# Designing an antibody Fv against a DUF2188 domain

The surface this Fv covers is a stretch of β-strands and adjoining loops on a DUF2188 domain-containing protein from Pseudomonadaceae. Arginines lie among small hydrophobic residues on the strands, with a proline-glycine loop and an acidic loop nearby.

Target: MAELTVRVRCASGGLYVATIPGTKHRATSTQDSRAAARAVARKLYEGAESITATLFSHDGTDVELWHCQVEVE

Starting Fv: VH: QITLKESGPTLVKPTQTLTLTCTFSGFSLDDPFAAVSWIRQPPGKALEWLASIDWKDNKYYNPSLKSRLTVTKDTSKNQVVLTMTNMDPVDTATYYCARPDMGLIDYWGQGTLVTVSS VL: DIQMTQSPSSLSTSVGDRVTITCRASQDIKKRLAWYQQKPGKAPKLLIYDASILLSGVASRFSGSGSGTDFTFTISSLQPEDVATYFCQQYRSYPWTFGQGTKLEIK

In silico complex, binder last:
Amino acid sequence: MAELTVRVRCASGGLYVATIPGTKHRATSTQDSRAAARAVARKLYEGAESITATLFSHDGTDVELWHCQVEVE
Amino acid sequence: QITLKESGPTLVKPTQTLTLTCTFSGFSLDDPFAAVSWIRQPPGKALEWLASIDWKDNKYYNPSLKSRLTVTKDTSKNQVVLTMTNMDPVDTATYYCARPDMGLIDYWGQGTLVTVSS
Amino acid sequence: DIQMTQSPSSLSTSVGDRVTITCRASQDIKKRLAWYQQKPGKAPKLLIYDASILLSGVASRFSGSGSGTDFTFTISSLQPEDVATYFCQQYRSYPWTFGQGTKLEIK
């Protein structure tokens, strides 16, 4: 099992943008922050069987921190 | 892979204008929240943030240097240009371009030493 | 402007020792703080962001903690390759500002 922290913020028009610092990976979703976080985690772990994303931190800024747990088979 | 590289003169005389170009790859300034920053480090001293430019063409300048700085971009060429006027020997430093992610800087160029001397 | 005061300015210790470096902000920066490692002639390398989050690929002996104004960077067991200068940076508000650095050496 792998774990990572993902940064997510919402651009105007309701586009959620997820990034993993130190990598080129980014993903977007029009659904919600969790969908964006799961999408970018899957780009880093392409063979993922499941990805669980939990909101880890929201400190009153426009950036959310999501903790992702990734099962790879 | 994300890379950034600074190019421009390494020796500038006092009062002259410095122009540095950052050429980058692995991301685009069309990407939402993408940005490029300029940071300098005088020999043996602390890093100093100079300017940033983002995907919406918003420009941010260090207030202490704002009158001397201009940052522009050419998104199609993956380039950002920094101009700094009225150079002085105290401006001698290594100049970096870098990729911020809302302020934290996860990729840095190799840096270019600019010496300001008669 | 938010001033970042880093201590100590230099530190000489032995391989295997625990290293502690502190960074103090002049205003509340929440957890918007990063730690960088810089070796001579090289650009800084990001180690820790958002006060405590270790960048992927960075050794687990590095850690960070703190919130508000007081922050700590720790190397649990110093290795020879950790000889470098370490900087904190706040990114809570513009202008982004850096600590003066801590030069770490091995006795």
């Amino acid at each position: 099992m792998a774990e990572l922290t993902v940064r997510v913020r919402c651009a105007s028009g309701g586009l959620y943008v997820a990034t993993i610092p130190g990598t080129k990976h980014r993903a977007t979703s029009t659904q919600d922050s969790r969908a964006a976080a799961r999408a970018v985690a899957r780009k880093l772990y392409e063979g993922a069987e499941s990805i669980t994303a939990t909101l880890f931190s929201h400190d009153g800024t426009d950036v959310e921190l999501w903790h992702c747990q990734v099962e790879v088979e | 892979q994300i890379t950034l590289k600074e190019s421009g003169p390494t020796l500038v005389k006092p009062t002259q204008t410095l122009t540095l170009t950052c050429t980058f790859s692995g991301f685009s300034l069309d990407d939402p929240f993408a940005a490029v920053s300029w940071i300098r480090q005088p020999p043996g001293k602390a890093l100093e943030w100079l300017a940033s430019i983002d995907w919406k063409d918003n420009k941010y300048y260090n207030p202490s240097l704002k009158s001397r700085l201009t940052v522009t971009k050419d998104t199609s060429k993956n380039q950002v240009v920094l101009t700094m006027t009225n150079m002085d020997p105290v401006d001698t430093a290594t100049y970096y371009c870098a990729r911020p992610d809302m302020g934290l800087i996860d990729y840095w160029g190799q840096g270019t030493l600019v010496t300001v001397s008669s | 402007d938010i001033q970042m005061t880093q201590s100590p300015s230099s530190l000489s210790t032995s391989v295997g020792d625990r290293v502690t470096i502190t960074c103090r902000a002049s205003q509340d920066i929440k957890k918007r703080l990063a730690w960088y490692q810089q070796k001579p002639g090289k650009a800084p390398k990001l180690l820790i962001y958002d006060a405590s989050i270790l960048l992927s690929g960075v050794a687990s002996r590095f850690s960070g903690s703190g919130s508000g104004t007081d922050f700590t960077f720790t190397i649990s067991s110093l290795q020879p390759e950790d000889v470098a200068t370490y900087f904190c940076q706040q990114y809570r508000s513009y202008p982004w500002t850096f600590g003066q650095g801590t030069k770490l050496e091995i006795k």

Every structure and outcome here comes from a structural model, so treat them as plausible predictions that have not been measured.

Binder residues carry a VH or VL label, and unlabelled ones belong to the target. Numbering is sequential along each chain, with no antibody scheme. Each design modifies the running best, initially the starting Fv.

## Design 1: VH P32L

VH P32, in CDR-H1, makes a backbone hydrogen bond to R26. The leucine substitution reduces predicted affinity for the target. Leucine keeps that bond and adds packing on L15 and V17, so the cost may come from losing proline's restraint on the loop.

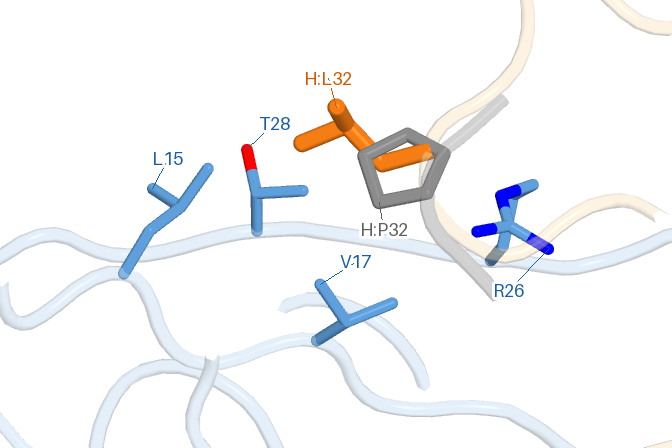
VH P32L, with the old side chain gray, the new one orange, and target L15, V17, R26 and T28 blue. Each close-up shows one of several predicted models, with close polar atoms joined by dashes; the text goes by what most predictions agree on, which may be fewer bonds.

## Design 2: VH A34I

Here isoleucine replaces VH A34, a CDR-H1 residue with no steady target contact. Predicted binding is diminished, and the model cannot place the complex reliably. A bulky, branched side chain may crowd the loop.

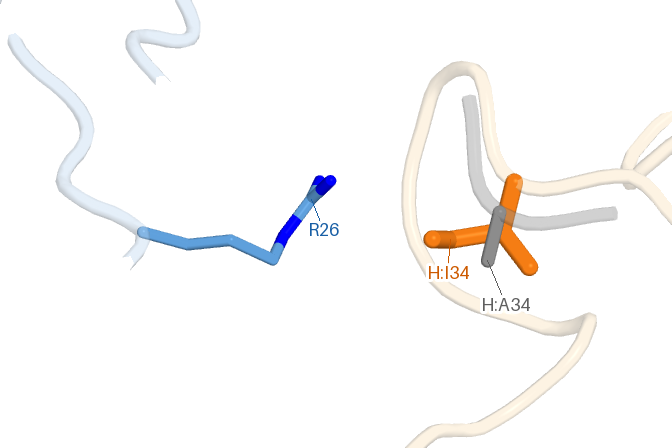
VH A34I with target R26.

## Design 3: VH D106Y

VH D106, in CDR-H3, rests against G22 and hydrogen-bonds to its backbone. The computed binding call for tyrosine is a large loss. No dependable binding geometry emerges, perhaps because a ring cannot fit where the short aspartate meets the target backbone.

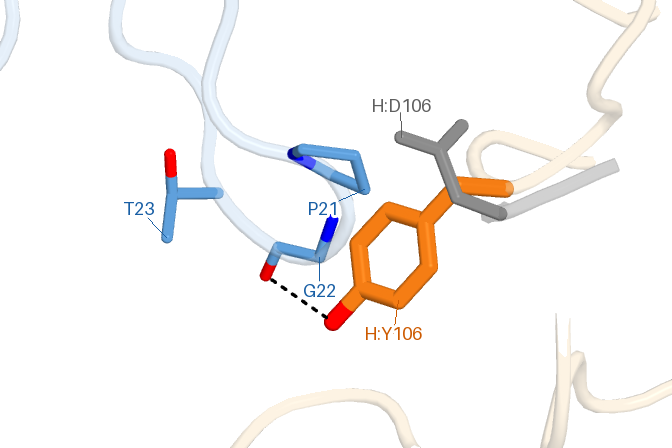
VH D106Y with target P21, G22 and T23.

## Design 4: VH P100A

VH P100 sits in CDR-H3 without consistently touching the target. The alanine substitution enhances predicted affinity and joins the running best.

Alanine makes no steady contact either, and R7 loses both its backbone hydrogen bond from VH D101 and its packing with VH L104. The contacts don't explain the gain, though removing proline may relax the loop.

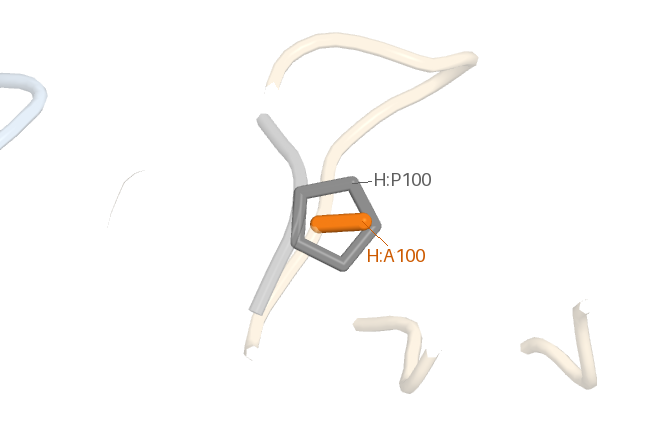
VH P100A, with no target residue close enough to draw.

## Design 5: VH P32Q

Here glutamine replaces VH P32, which now touches V17 as well as bonding to R26. Modelled binding is sharply diminished. The backbone bond survives, but the V17 contact goes, as does packing of VH F33 on C10 and VL Y49 on R7. Both replacements at this position suggest that proline shapes CDR-H1, with leucine's hydrophobic contacts perhaps softening its loss.

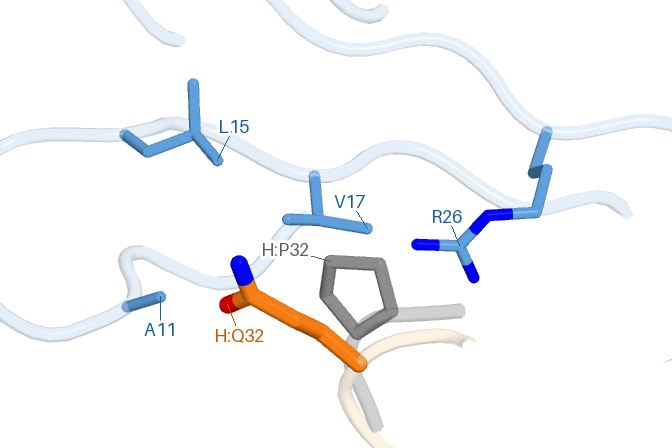
VH P32Q with target A11, L15, V17 and R26.

## Design 6: VL I53T

VL I53, in CDR-L2, lies against T5. The predicted binding call for threonine is a loss. Threonine still touches T5, and VH L104 regains R7, but a smaller, more polar side chain probably covers this patch less well.

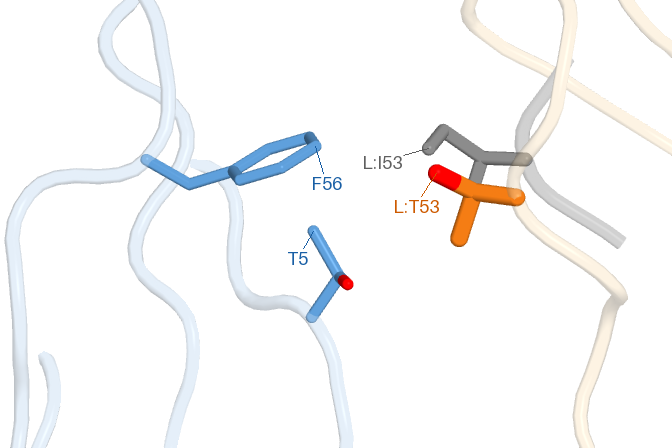
VL I53T with target T5 and F56.

## Design 7: VH L104Y

VH L104, in CDR-H3, leans on P21. Substituting tyrosine reduces expected affinity. Tyrosine leaves P21 to lie against R7 and hydrogen-bond with it, while VL I53 picks up L65. These additions apparently don't repay the loss of leucine's fit against the proline ring.

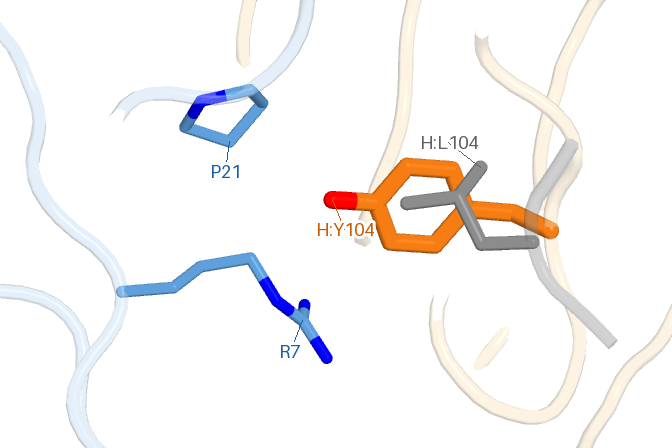
VH L104Y with target R7 and P21.

## Design 8: VH F33Y

Here a hydroxyl is added to VH F33, the CDR-H1 ring covering R9, C10, A11 and V17. Predicted binding is diminished. Tyrosine loses C10 and keeps the rest, while VL Y49 gains a hydrogen bond to the T5 backbone. The hydroxyl is probably awkward to bury on this largely nonpolar patch.

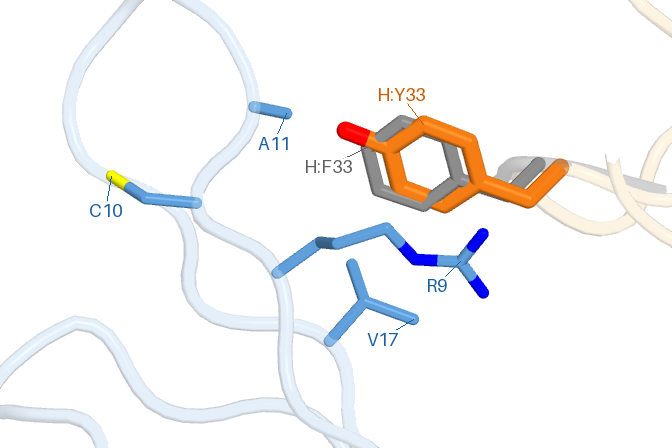
VH F33Y with target R9, C10, A11 and V17.

## Design 9: VL I53M

VL I53, resting on T5, becomes methionine. The computed binding call is a loss, although methionine keeps T5 and reaches F56. Taken with threonine, this suggests the site prefers a side chain that is both branched and hydrophobic.

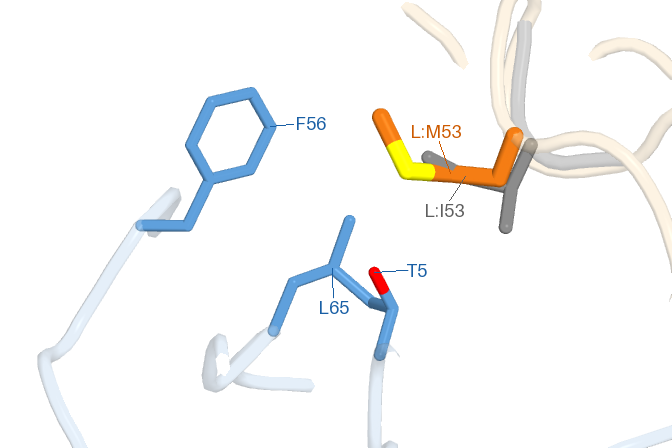
VL I53M with target T5, F56 and L65.

## Design 10: VH D31R

VH D31, in CDR-H1, sits against R26. The arginine substitution reduces predicted affinity. The contact persists, but it now brings positive charges together, making repulsion the likely cause.

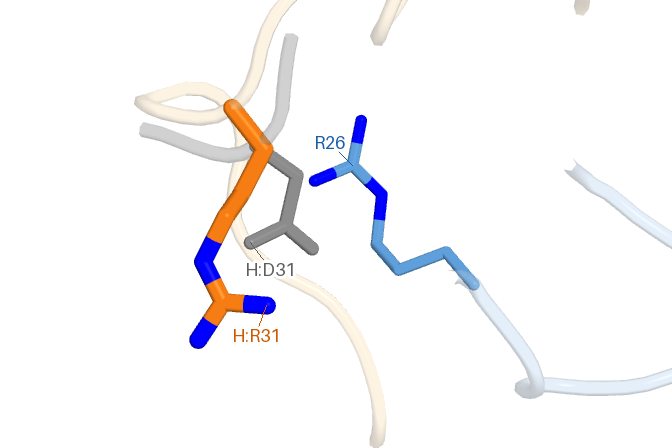
VH D31R with target R26.

## Design 11: VL S93N

Here asparagine replaces VL S93, which has no stable target contact from its place in CDR-L3. Modelled binding is essentially unaffected. Asparagine doesn't engage the target either, and the running best keeps serine.

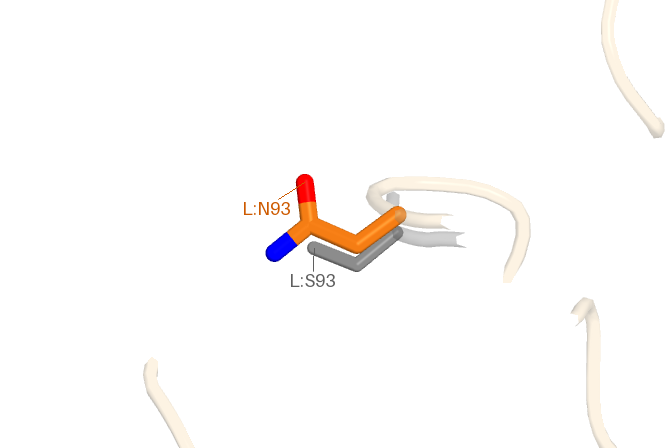
VL S93N, with no target residue close enough to draw.

## Design 12: VH A35G

VH A35, in CDR-H1, makes no lasting contact with the target. The predicted binding call for glycine is a gain, and the change is carried forward. Glycine also stays off the target, but VH L104 recovers its packing on R7. Removing a methyl group may give the neighbouring loops room to settle.

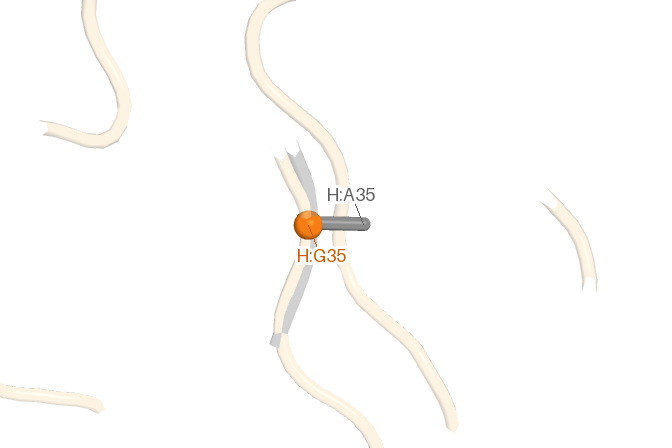
VH A35G, with no target residue in drawing range.

## Design 13: VH G26S

VH G26, in CDR-H1, only grazes K24. The serine substitution is about neutral for predicted affinity and is not kept. Serine's contact is just as marginal, probably too peripheral to matter.

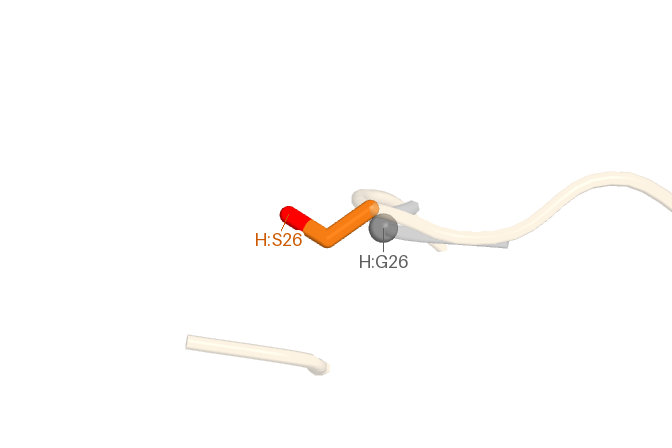
VH G26S, with no target residue close enough to draw.

## Design 14: VH Y107R

Here arginine replaces VH Y107, which covers G22 and T23 from CDR-H3 and hydrogen-bonds to the G22 backbone. Computed binding is about the same, so tyrosine stays.

Arginine keeps the bond but not the packing. VH I2 gains T23, and VH D106 picks up P21 as VH L104 releases it. The backbone bond may matter more than the ring.

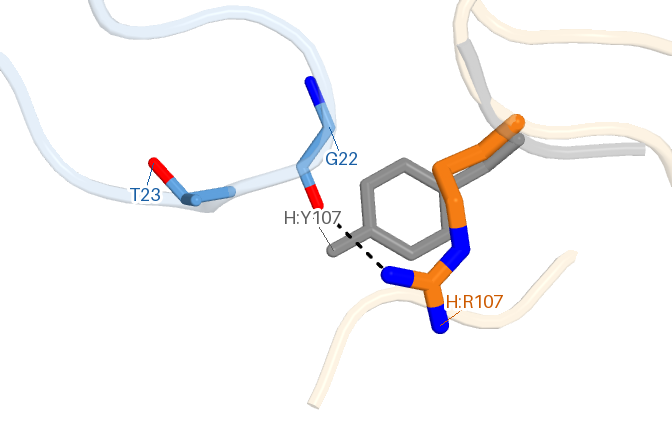
VH Y107R with target G22 and T23.

## Design 15: VH G103D

VH G103, in CDR-H3, has no steady target partner. The modelled binding call for aspartate is a gain, making this the running best.

The new carboxylate forms a salt bridge with R9. VH D101 switches its salt bridge from R9 to R26 and regains its backbone bond to R7. Spreading acidic partners across the arginines plausibly outweighs the drawbacks: VH R99 now lies near the like-charged R26, and VH D106 loses its packing on G22.

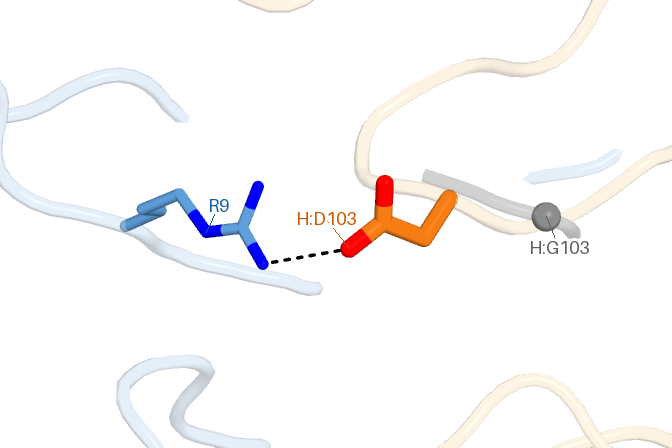
VH G103D with target R9.

## Design 16: VH M102F

VH M102, in CDR-H3, now nestles among R7, V8, R9 and V17, with a backbone hydrogen bond to R7. The phenylalanine substitution reduces predicted affinity.

The ring sits instead against R9, D62 and V63. VH D103 loses its R9 salt bridge, and VH D101 leaves R26 for R7, R9 and T19. A rigid ring probably cannot follow methionine's path, forcing the loop to rearrange.

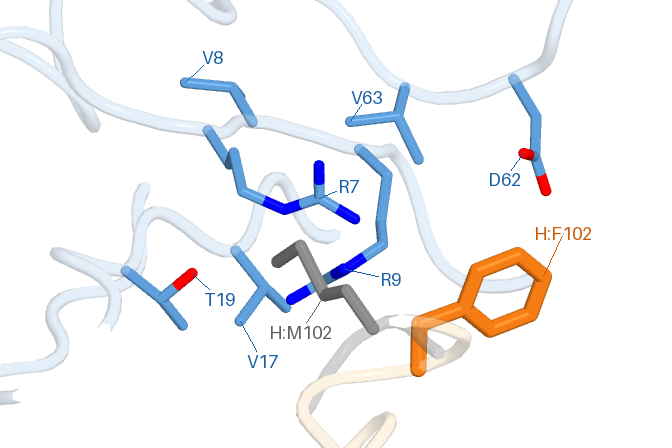
VH M102F with target R7, V8, R9, V17, T19, D62 and V63.

## Design 17: VL S93N

Here VL S93N is examined in the updated running best, where serine still lacks a steady contact. Predicted binding is again essentially unaffected. Asparagine finds no partner and is not kept.

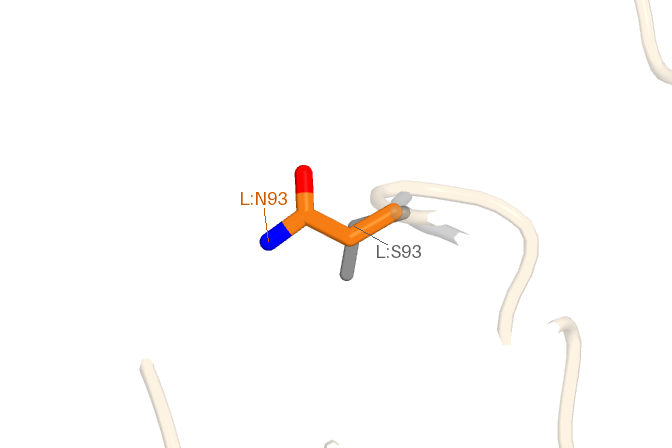
VL S93N, with no target residue in drawing range.

## Design 18: VL Y49D

The framework residue VL Y49 lies against R7 and P21. The computed binding call for aspartate is a large loss.

Aspartate forms a salt bridge with R7, but VL D50 loses its own. The ring's packing also goes, along with the VH D101 backbone bond to R7 and the VL I53 contact with L65. The new acid seems merely to displace an existing partner while removing a useful aromatic surface.

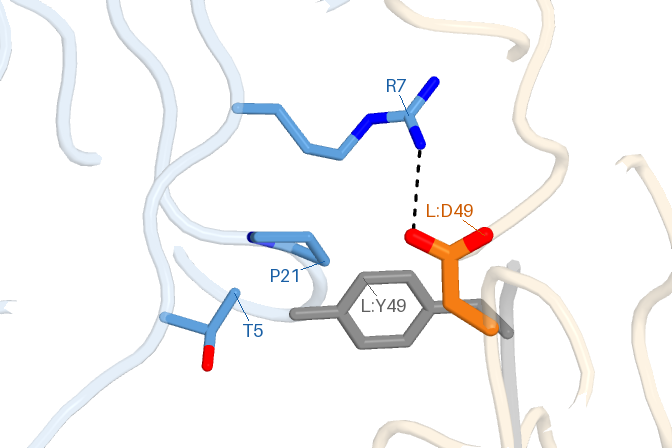
VL Y49D with target T5, R7 and P21.

## The overall best: VH A35G, VH P100A and VH G103D

Design 15 carries all three retained changes. It is predicted to bind far better than the starting Fv, and its interface is modelled with confidence.

Sequence: VH: QITLKESGPTLVKPTQTLTLTCTFSGFSLDDPFAGVSWIRQPPGKALEWLASIDWKDNKYYNPSLKSRLTVTKDTSKNQVVLTMTNMDPVDTATYYCARADMDLIDYWGQGTLVTVSS VL: DIQMTQSPSSLSTSVGDRVTITCRASQDIKKRLAWYQQKPGKAPKLLIYDASILLSGVASRFSGSGSGTDFTFTISSLQPEDVATYFCQQYRSYPWTFGQGTKLEIK

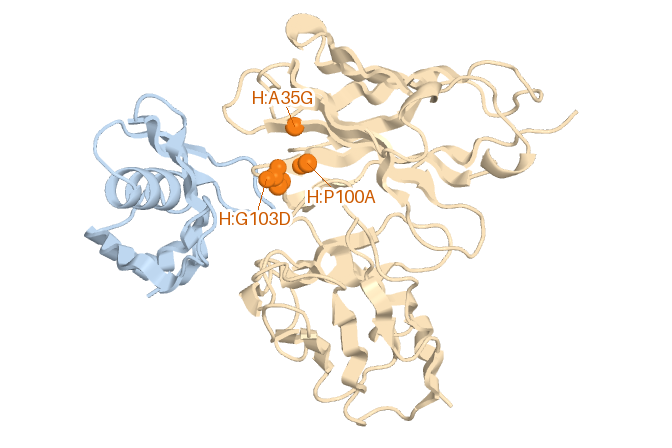
The whole complex, with the target pale blue, the binder pale orange, and VH A35G, VH P100A and VH G103D as orange spheres.

## What this target wants from a binder

The predictions favor a well-placed acid for each interface arginine: VL D50 for R7, VH D103 for R9, and VH D31 and VH D101 for R26. Around those charges they favor close-fitting nonpolar groups: proline at VH 32, phenylalanine at VH 33, flexible methionine at VH 102, leucine at VH 104, the tyrosine ring at VL 49 and isoleucine at VL 53.

The G22–T23 backbone takes hydrogen bonds from VH R99, VH D106 and VH Y107, with arginine tolerated at VH 107. Small residues at VH 35 and VH 100 appear to help indirectly, probably through loop shape.

The predictions argue against positive charge at VH 31, bulk at VH 34 or VH 106, and giving up existing packing to gain a new polar contact.